# Mutating a minibinder against a helix-turn-helix domain-containing protein

The target was a helix-turn-helix domain-containing protein.

Target sequence: MEDWVVRIVFPSTPDALRASKARNDRLALDWKFVERRTGATLVATQTLRRRTASSALAKAARMVEWIQRVAEAEIDPISVSVHPDGTPEQVPELVTLAEIAVQLGVSRQRVQQLSKQTWFPPPVARTKSGPIYTLADAMQLQRVRETKKGNSYGRQSAD

Starting binder sequence: SSKKEKNMQKSNKIAKALMAKLKASEGDEINDAILDVLDFIMFVTEMGEYEPAKLMLSQMTPEHLELLKKFYEEKIAKAQQ

In silico complex, binder last:
């Protein structure tokens, strides 16, 4: 028997907000409102005792159905995950500004300028040699930049 | 009333599936199956759906009921901390 943390992420819709405030002590969910640049989310967590990760994940899938039933609405989760209790959620791959520069095909100096913009993802750590970012955030920057390269209409933030 | 009846039928179907899984479980797999039954009993009783809970309890052996009671007591003890 192991302890697992189940994590279910919903978009912050009126239905999801109602679910987060619904009283059902048997669900025993901890809800957090989390604001990110990609939008606001509601995160539900619970600690479970199960023999395997697969068994914990099966329970997590049933919890989504139970949440929808309490809320009397269909609420599609963005993600459903489990990880062992006492360990962090899977540690993402980490990158430096220099690695982001290579990925974007620009100078490190240019990425440093970009990193001052409010839309640039925040670092997850700062070291003596500079800020550290997740690879996922770096890849999202690359996708956004590639989309904007194909778009020549409307206002653009050149900075 | 019609929505309540639909919910009861869904709960009965889930209860039957959980009991089938428990009956097919051996060794340490029984613990996970019992925990699934416990969680569902607690959920449906909170929703006022007592028939699915009675269905599951009536199909449990004395050994299953002992495990169910043990896990319920552990869950309540943790909630009081």
């Amino acid at each position: 028997m192991e302890d697992w943390v189940v994590r279910i992420v919903f978009p912050s819709t009126p239905d999801a907000l109602r679910a987060s405030k619904a009283r059902n002590d048997r669900l025993a969910l901890d809800w957090k409102f989390v604001e990110r640049r990609t939008g606001a989310t509601l995160v539900a967590t619970q600690t479970l005792r199960r023999r395997t990760a697969s068994s914990a994940l099966a329970k997590a899938a049933r919890m989504v159905e139970w949440i929808q039933r309490v809320a009397e609405a269909e609420i599609d989760p963005i993600s459903v995950s489990v990880h062992p209790d006492g360990t962090p959620e899977q540690v993402p791959e980490l990158v430096t500004l220099a690695e982001i520069a290579v990925q974007l095909g620009v100078s490190r100096q240019r990425v440093q300028q970009l990193s001052k913009q409010t839309w640039f993802p925040p670092p997850v750590a700062r070291t003596k040699s500079g800020p550290i970012y997740t690879l996922a955030d770096a890849m999202q920057l690359q996708r956004v930049r590639e989309t904007k390269k194909g778009n020549s209409y409307g206002r653009q933030s050149a900075d | 009333s019609s929505k309540k009846e639909k919910n009861m039928q869904k709960s009965n179907k889930i209860a039957k599936a959980l009991m089938a899984k428990l009956k097919a479980s051996e060794g340490d797999e029984i613990n996970d199956a019992i925990l699934d039954v416990l969680d569902f009993i607690m959920f449906v009783t909170e929703m006022g759906e007592y028939e699915p809970a009675k269905l599951m309890l009536s199909q449990m052996t004395p050994e299953h009921l002992e495990l169910l009671k043990k896990f319920y007591e552990e869950k309540i003890a943790k909630a009081q901390q």

Every structure and outcome described here was computed, not measured in an assay.

## 1. Binder positions 35 and 49

Variant L35->M with E49->Y, assessed against the target, showed a large loss in predicted affinity. In the starting design, L35 on the second helix lay against target R50, and the loop residue E49 formed a salt bridge with target R69. Tyrosine cannot supply that charge, but the variant had no reliable placement on the target, so neither mutation could be singled out. The starting sequence remained the working design.

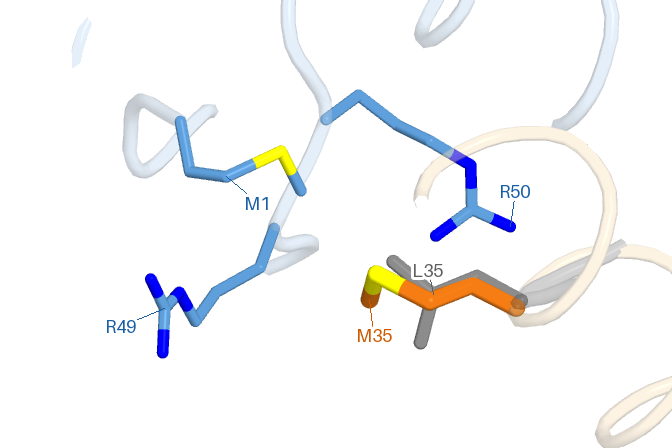
L35->M near target M1, R49 and R50, with the variant laid onto the earlier pose (old side chain gray, new one orange, target residues blue). Each close-up shows one of several predicted models, with close polar atoms joined by dashes; the description keeps to bonds found in a majority of the models.

## 2. Binder positions 39 and 46

For D39->H with E46->K, predicted affinity was far lower than for the working design. D39 had paired with target R50 and K59, and E46 with target R26. Largely neutralizing one acid and reversing the charge of the other probably suited these basic partners poorly, although no dependable binding geometry emerged to show it.

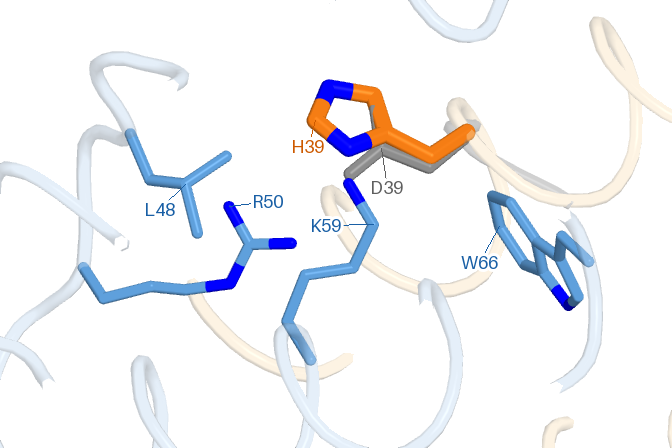
D39->H, laid onto the earlier pose, with target L48, R50, K59 and W66.

## 3. Binder positions 32 and 39

When binding was modelled for D32->Q with D39->E, the result was a heavy loss. D32 had nestled against target R50 and R51, hydrogen bonding to the R51 backbone and to S55. Both replacements were longer, and glutamine also dropped the charge. The variant's position on the target was uncertain, but the result suggested that reach mattered at one or both sites.

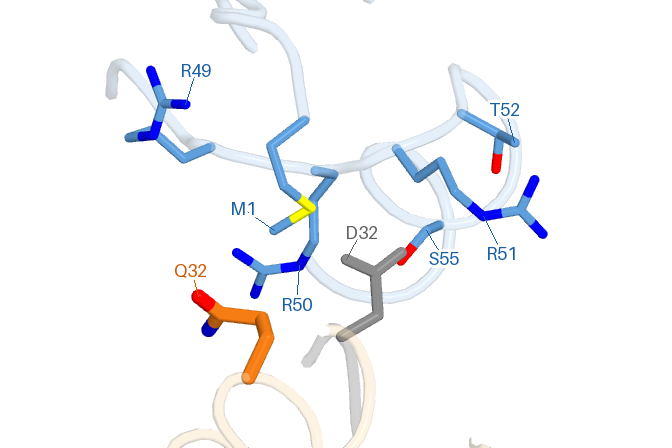
D32->Q among target M1, R49, R50, R51, T52 and S55.

## 4. Binder positions 11 and 49

The binder with S11->A and E49->L was predicted to be much weaker than the working design. Both original residues had engaged target R69, S11 through a hydrogen bond from the first helix and E49 through its salt bridge. Nonpolar replacements could do neither, a plausible cost, though the complex could not be modelled with confidence.

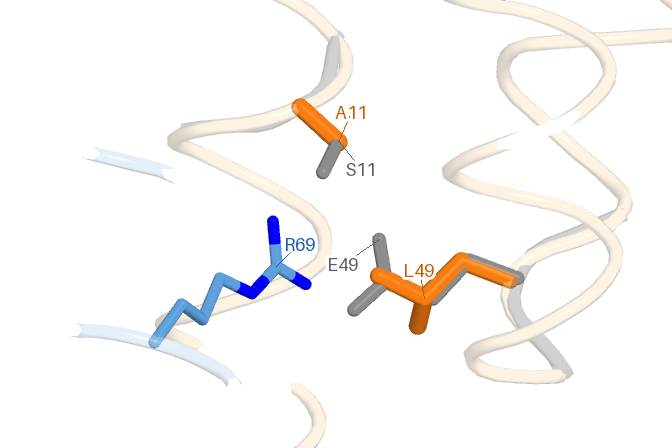
S11->A and E49->L around target R69, with the variant laid onto the earlier pose.

## 5. Binder positions 11 and 28

With S11->D and D28->E in place, the working design was outperformed in predicted binding. D11 turned the hydrogen bond to target R69 into a salt bridge, while E28, like the aspartate before it, only grazed target R51. Binder E49 lost its own bridge to R69, and E46 its packing on target N24. The new ion pair was the likelier source of the gain, though it was not tested alone. Both mutations entered the working design.

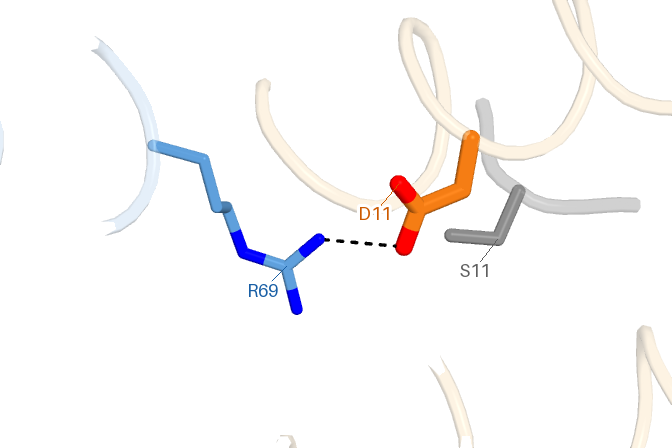
S11->D beside target R69.

## 6. Binder positions 31 and 46

Variant N31->Y with E46->A showed a gain in predicted affinity. N31 had by now only brushed target M1, whereas the broad tyrosine ring rested on both M1 and R51. Binder E28 also packed against R51 and formed a salt bridge with it.

A46 gave up the salt bridge to target R26 but still packed there, and it no longer put a negative charge beside target D25. Binder M47 replaced M42 against R26. Better packing, relief of repulsion or both could have contributed. Both mutations were carried forward.

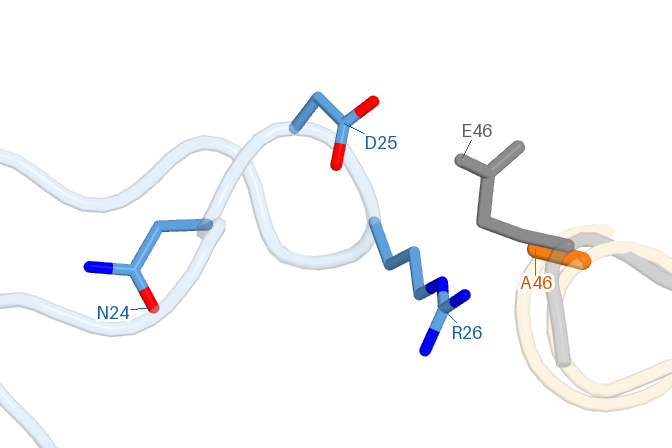
E46->A beside target N24, D25 and R26.

## 7. Binder positions 11 and 32

For D11->Q with D32->Y, predicted affinity fell far below that of the working design. Glutamine could not keep the salt bridge to target R69, and tyrosine was probably too bulky to reproduce the short hydrogen bonds of D32 to the target's R51 backbone and S55. With no trustworthy pose for the variant, these explanations remained inferences.

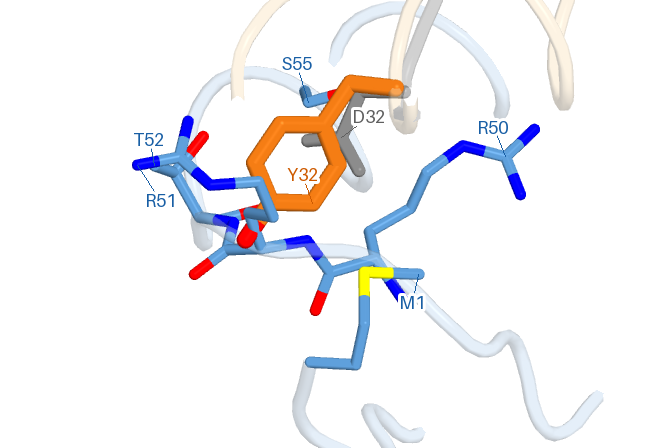
D32->Y, laid onto the earlier pose, with target M1, R50, R51, T52 and S55.

## 8. Binder positions 31 and 32

Modelled binding of Y31->D with D32->L came out far behind the working design. D31 lost the ring's packing on target M1 and R51 and only skimmed R49. L32 lay against target M1 and R50, but its side chain could not hydrogen bond.

The binder shifted, losing the L35 contact with target R50 and the D36 bridge to target R62. New salt bridges, from K10 to target E65 and from E29 to target R51, did not compensate. This suggested that the original pair helped to set the binder's position.

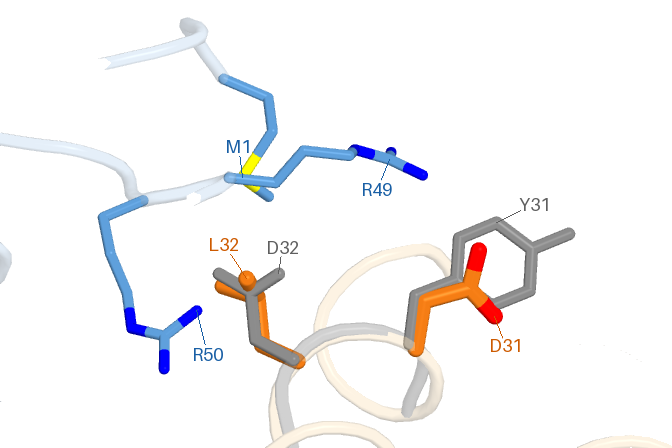
Y31->D and D32->L near target M1, R49 and R50, with the old binder laid onto the new pose.

## 9. Binder positions 36 and 71

The binder with D36->T and F71->Q was a much weaker prospect by prediction. D36 had bridged target R50 and R62, which neutral threonine scarcely reached. F71, on the fourth helix, had made no lasting target contact, and Q71 only grazed target R49. Packing was also lost between Y31 and target R51, F40 and target W66, and M47 and target R26. The missing acid offered the most direct explanation, although removing the phenylalanine might also have loosened the binder's fold.

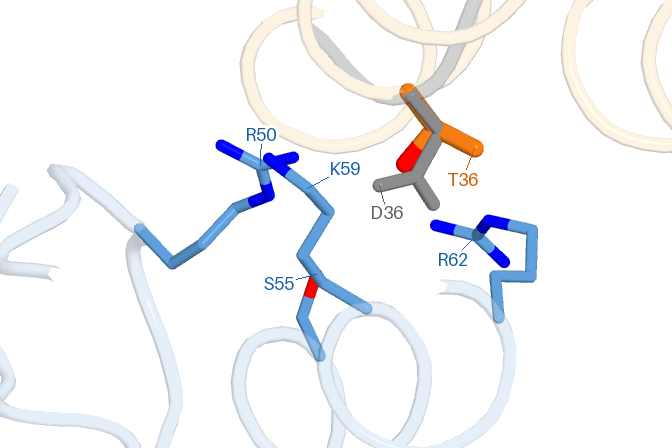
D36->T among target R50, S55, K59 and R62.

## 10. Binder positions 7 and 35

With N7->E and L35->D, the working design remained by far the better predicted binder. D35 kept the packing on target R50 and added salt bridges to R50 and K59. However, E7 largely withdrew from target R69, where N7 had packed, and both E28 and Y31 lost their hold on target R51. Extra ion pairs were therefore not enough. One possibility was that D35 crowded the acids already sharing R50.

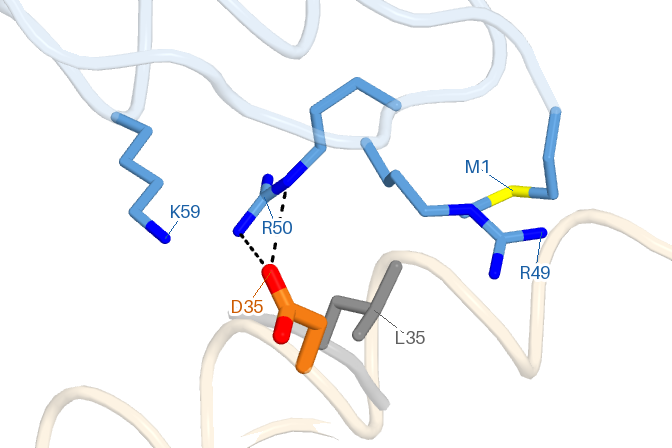
L35->D near target M1, R49, R50 and K59.

## 11. Binder positions 36 and 49

Variant D36->E with E49->T showed a loss in predicted affinity. E36 kept the negative charge but lost the salt bridges to target R50 and R62, making only glancing contact with them and with S55 and A58. Binder position 49 was marginal to target R69 both before and after. The site at position 36 thus appeared to need the length of aspartate as well as its charge.

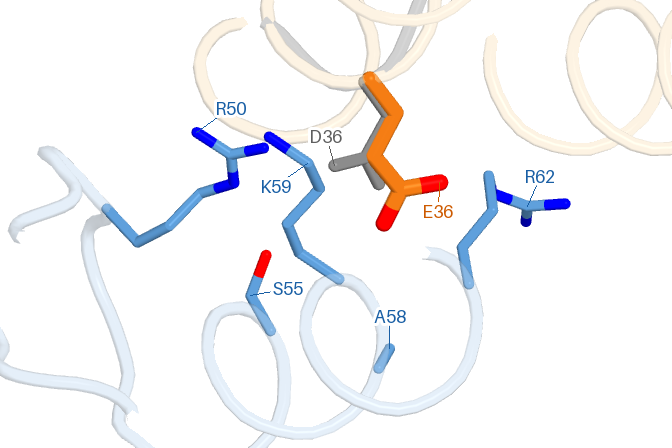
D36->E among target R50, S55, A58, K59 and R62.

## 12. Binder positions 36 and 43

For D36->S with F43->M, predicted affinity was far lower. Serine, like threonine and glutamate, failed to hold target R50 and R62. F43 had rested on target L27, W66 and R69, while methionine kept the first two and exchanged R69 for R26. Binder M47 moved from target R26 to W66. The lost bridges may have been enough to explain the decline, so the value of the aromatic ring remained unresolved.

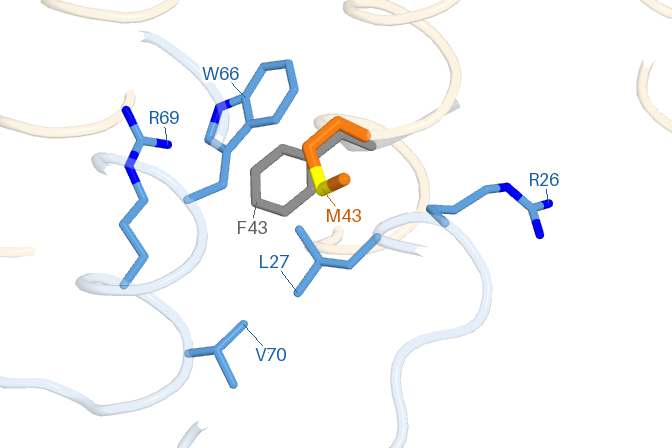
F43->M among target R26, L27, W66, R69 and V70.

## 13. Binder positions 47 and 71

When binding was computed for M47->N with F71->L, the result was a large loss. N47 replaced methionine's packing on target R26 with a hydrogen bond, and binder Y31 slipped off target R51. Neither residue at position 71 kept a contact with the target. These modest changes did not readily explain so large a drop. Both variants that replaced F71 fared poorly, hinting at a role within the binder itself.

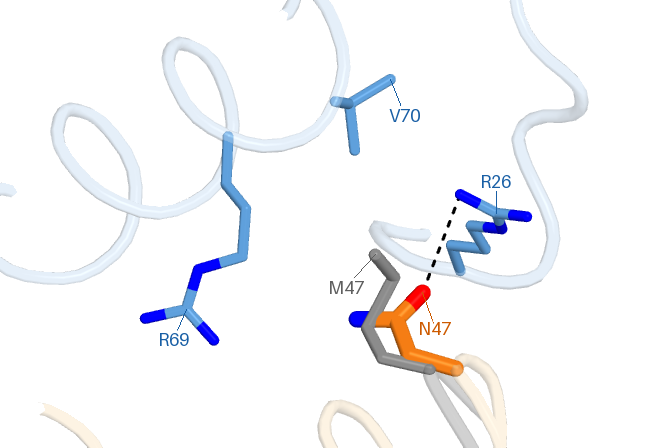
M47->N near target R26, R69 and V70.

## 14. Binder positions 18 and 46

The binder with L18->Y and A46->E was predicted to be weaker than the working design. On the first helix, Y18 gained a hydrogen bond to target R62, which leucine had hardly touched. E46 brought a negative charge back beside target D25 without recovering its former bridge to R26, and binder M42 again took the place of M47 against R26. Repulsion was a plausible cause, consistent with the earlier gain when E46 was removed, but a cost from the tyrosine could not be excluded.

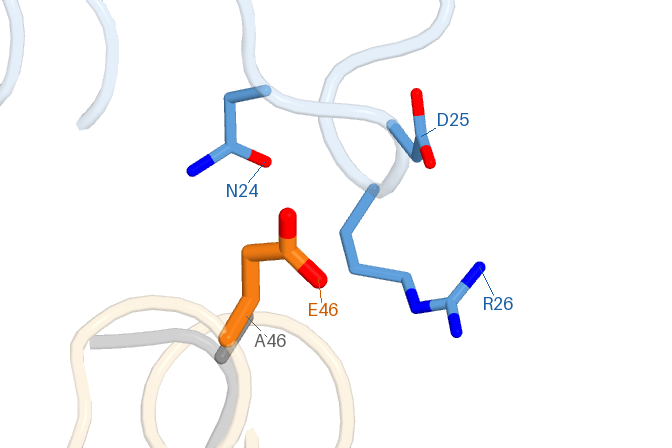
A46->E beside target N24, D25 and R26.

## 15. Binder positions 14 and 40

With I14->L and F40->L, the working design was surpassed in predicted binding. I14 had only skirted target R62, E65 and W66, whereas L14 packed against R62, and binder K10 gained a salt bridge to target E65. In exchange, L40 kept little of phenylalanine's contact with W66, Y31 left target R51, and binder K75 came near the similarly charged target K59. A better seating of the first helix may have outweighed these costs. Both mutations joined the working design.

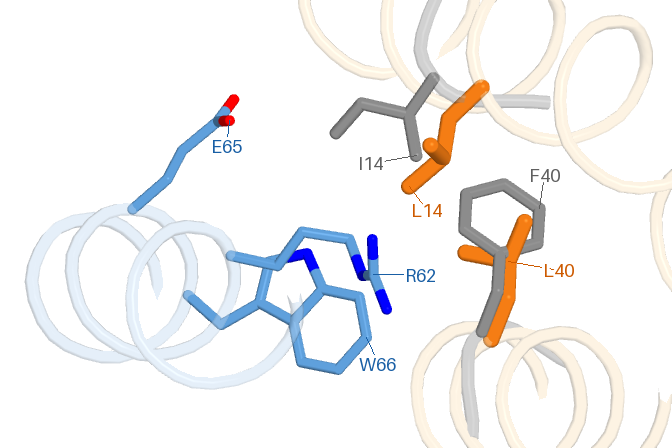
I14->L and F40->L near target R62, E65 and W66.

## 16. Binder positions 14 and 35

Variant L14->A with L35->K showed a large loss in predicted affinity. Alanine was too short to keep the contact with target R62. K35 hydrogen bonded to the backbone of target R49 and still packed on R50, but placed a positive charge beside that arginine. Binder E28 lost its hold on target R51, and M47 on target R26. Lost packing and repulsion were both credible causes, and the working design stayed unchanged.

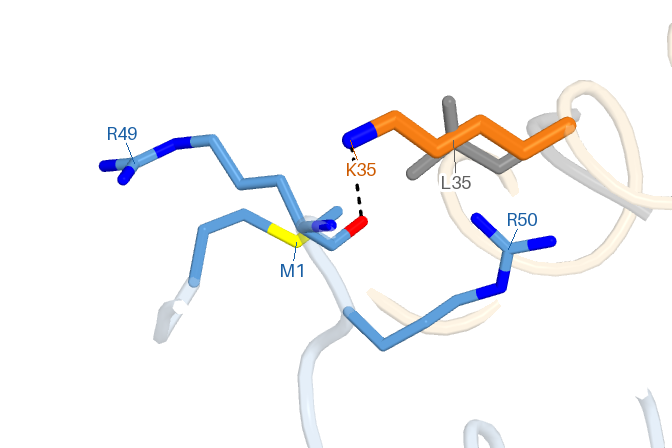
L35->K near target M1, R49 and R50.

## The final design and the target's preferences

The best design was variant 15, which carried S11->D, I14->L, D28->E, N31->Y, F40->L and E46->A. It had a confidently modelled interface and was predicted to bind far better than the starting design.

Final binder sequence: SSKKEKNMQKDNKLAKALMAKLKASEGEEIYDAILDVLDLIMFVTAMGEYEPAKLMLSQMTPEHLELLKKFYEEKIAKAQQ

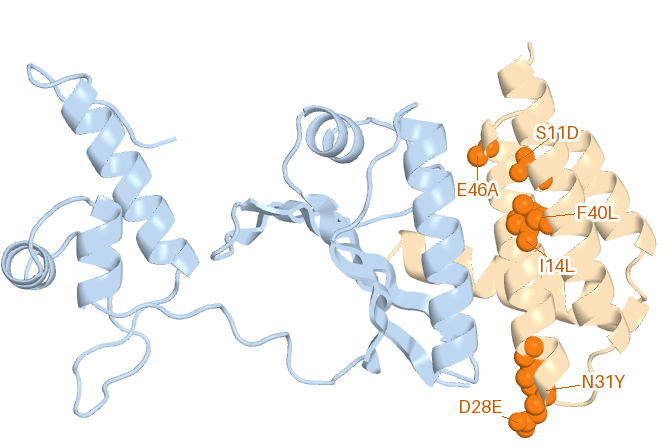
The whole final complex, with the target pale blue, the binder pale orange and the side chains that differ from the start as orange spheres.

Because mutations came in pairs, preferences at single positions were inferred. On this arginine-rich surface, the predictions favored precisely placed acids along the binder's second helix: D32 at the target's R51 backbone and S55, D36 between R50 and R62, and D39 between R50 and K59. Every variant that replaced one of these aspartates fared worse, even with glutamate. Around them, binder D11, E28, E74 and K10 paired with target R69, R51, R49 and E65, respectively.

The predictions also favored uncharged packing groups: binder L14 on target R62, Y31 on M1, L35 on R50, F43 on L27, W66 and R69, and A46 and M47 on R26. They spoke against a charge of either sign at binder positions 35 and 46, against longer or neutral replacements for the central aspartates and, less certainly, against replacing F71. New salt bridges or hydrogen bonds were favored only where the central aspartates and most of the surrounding packing stayed in place.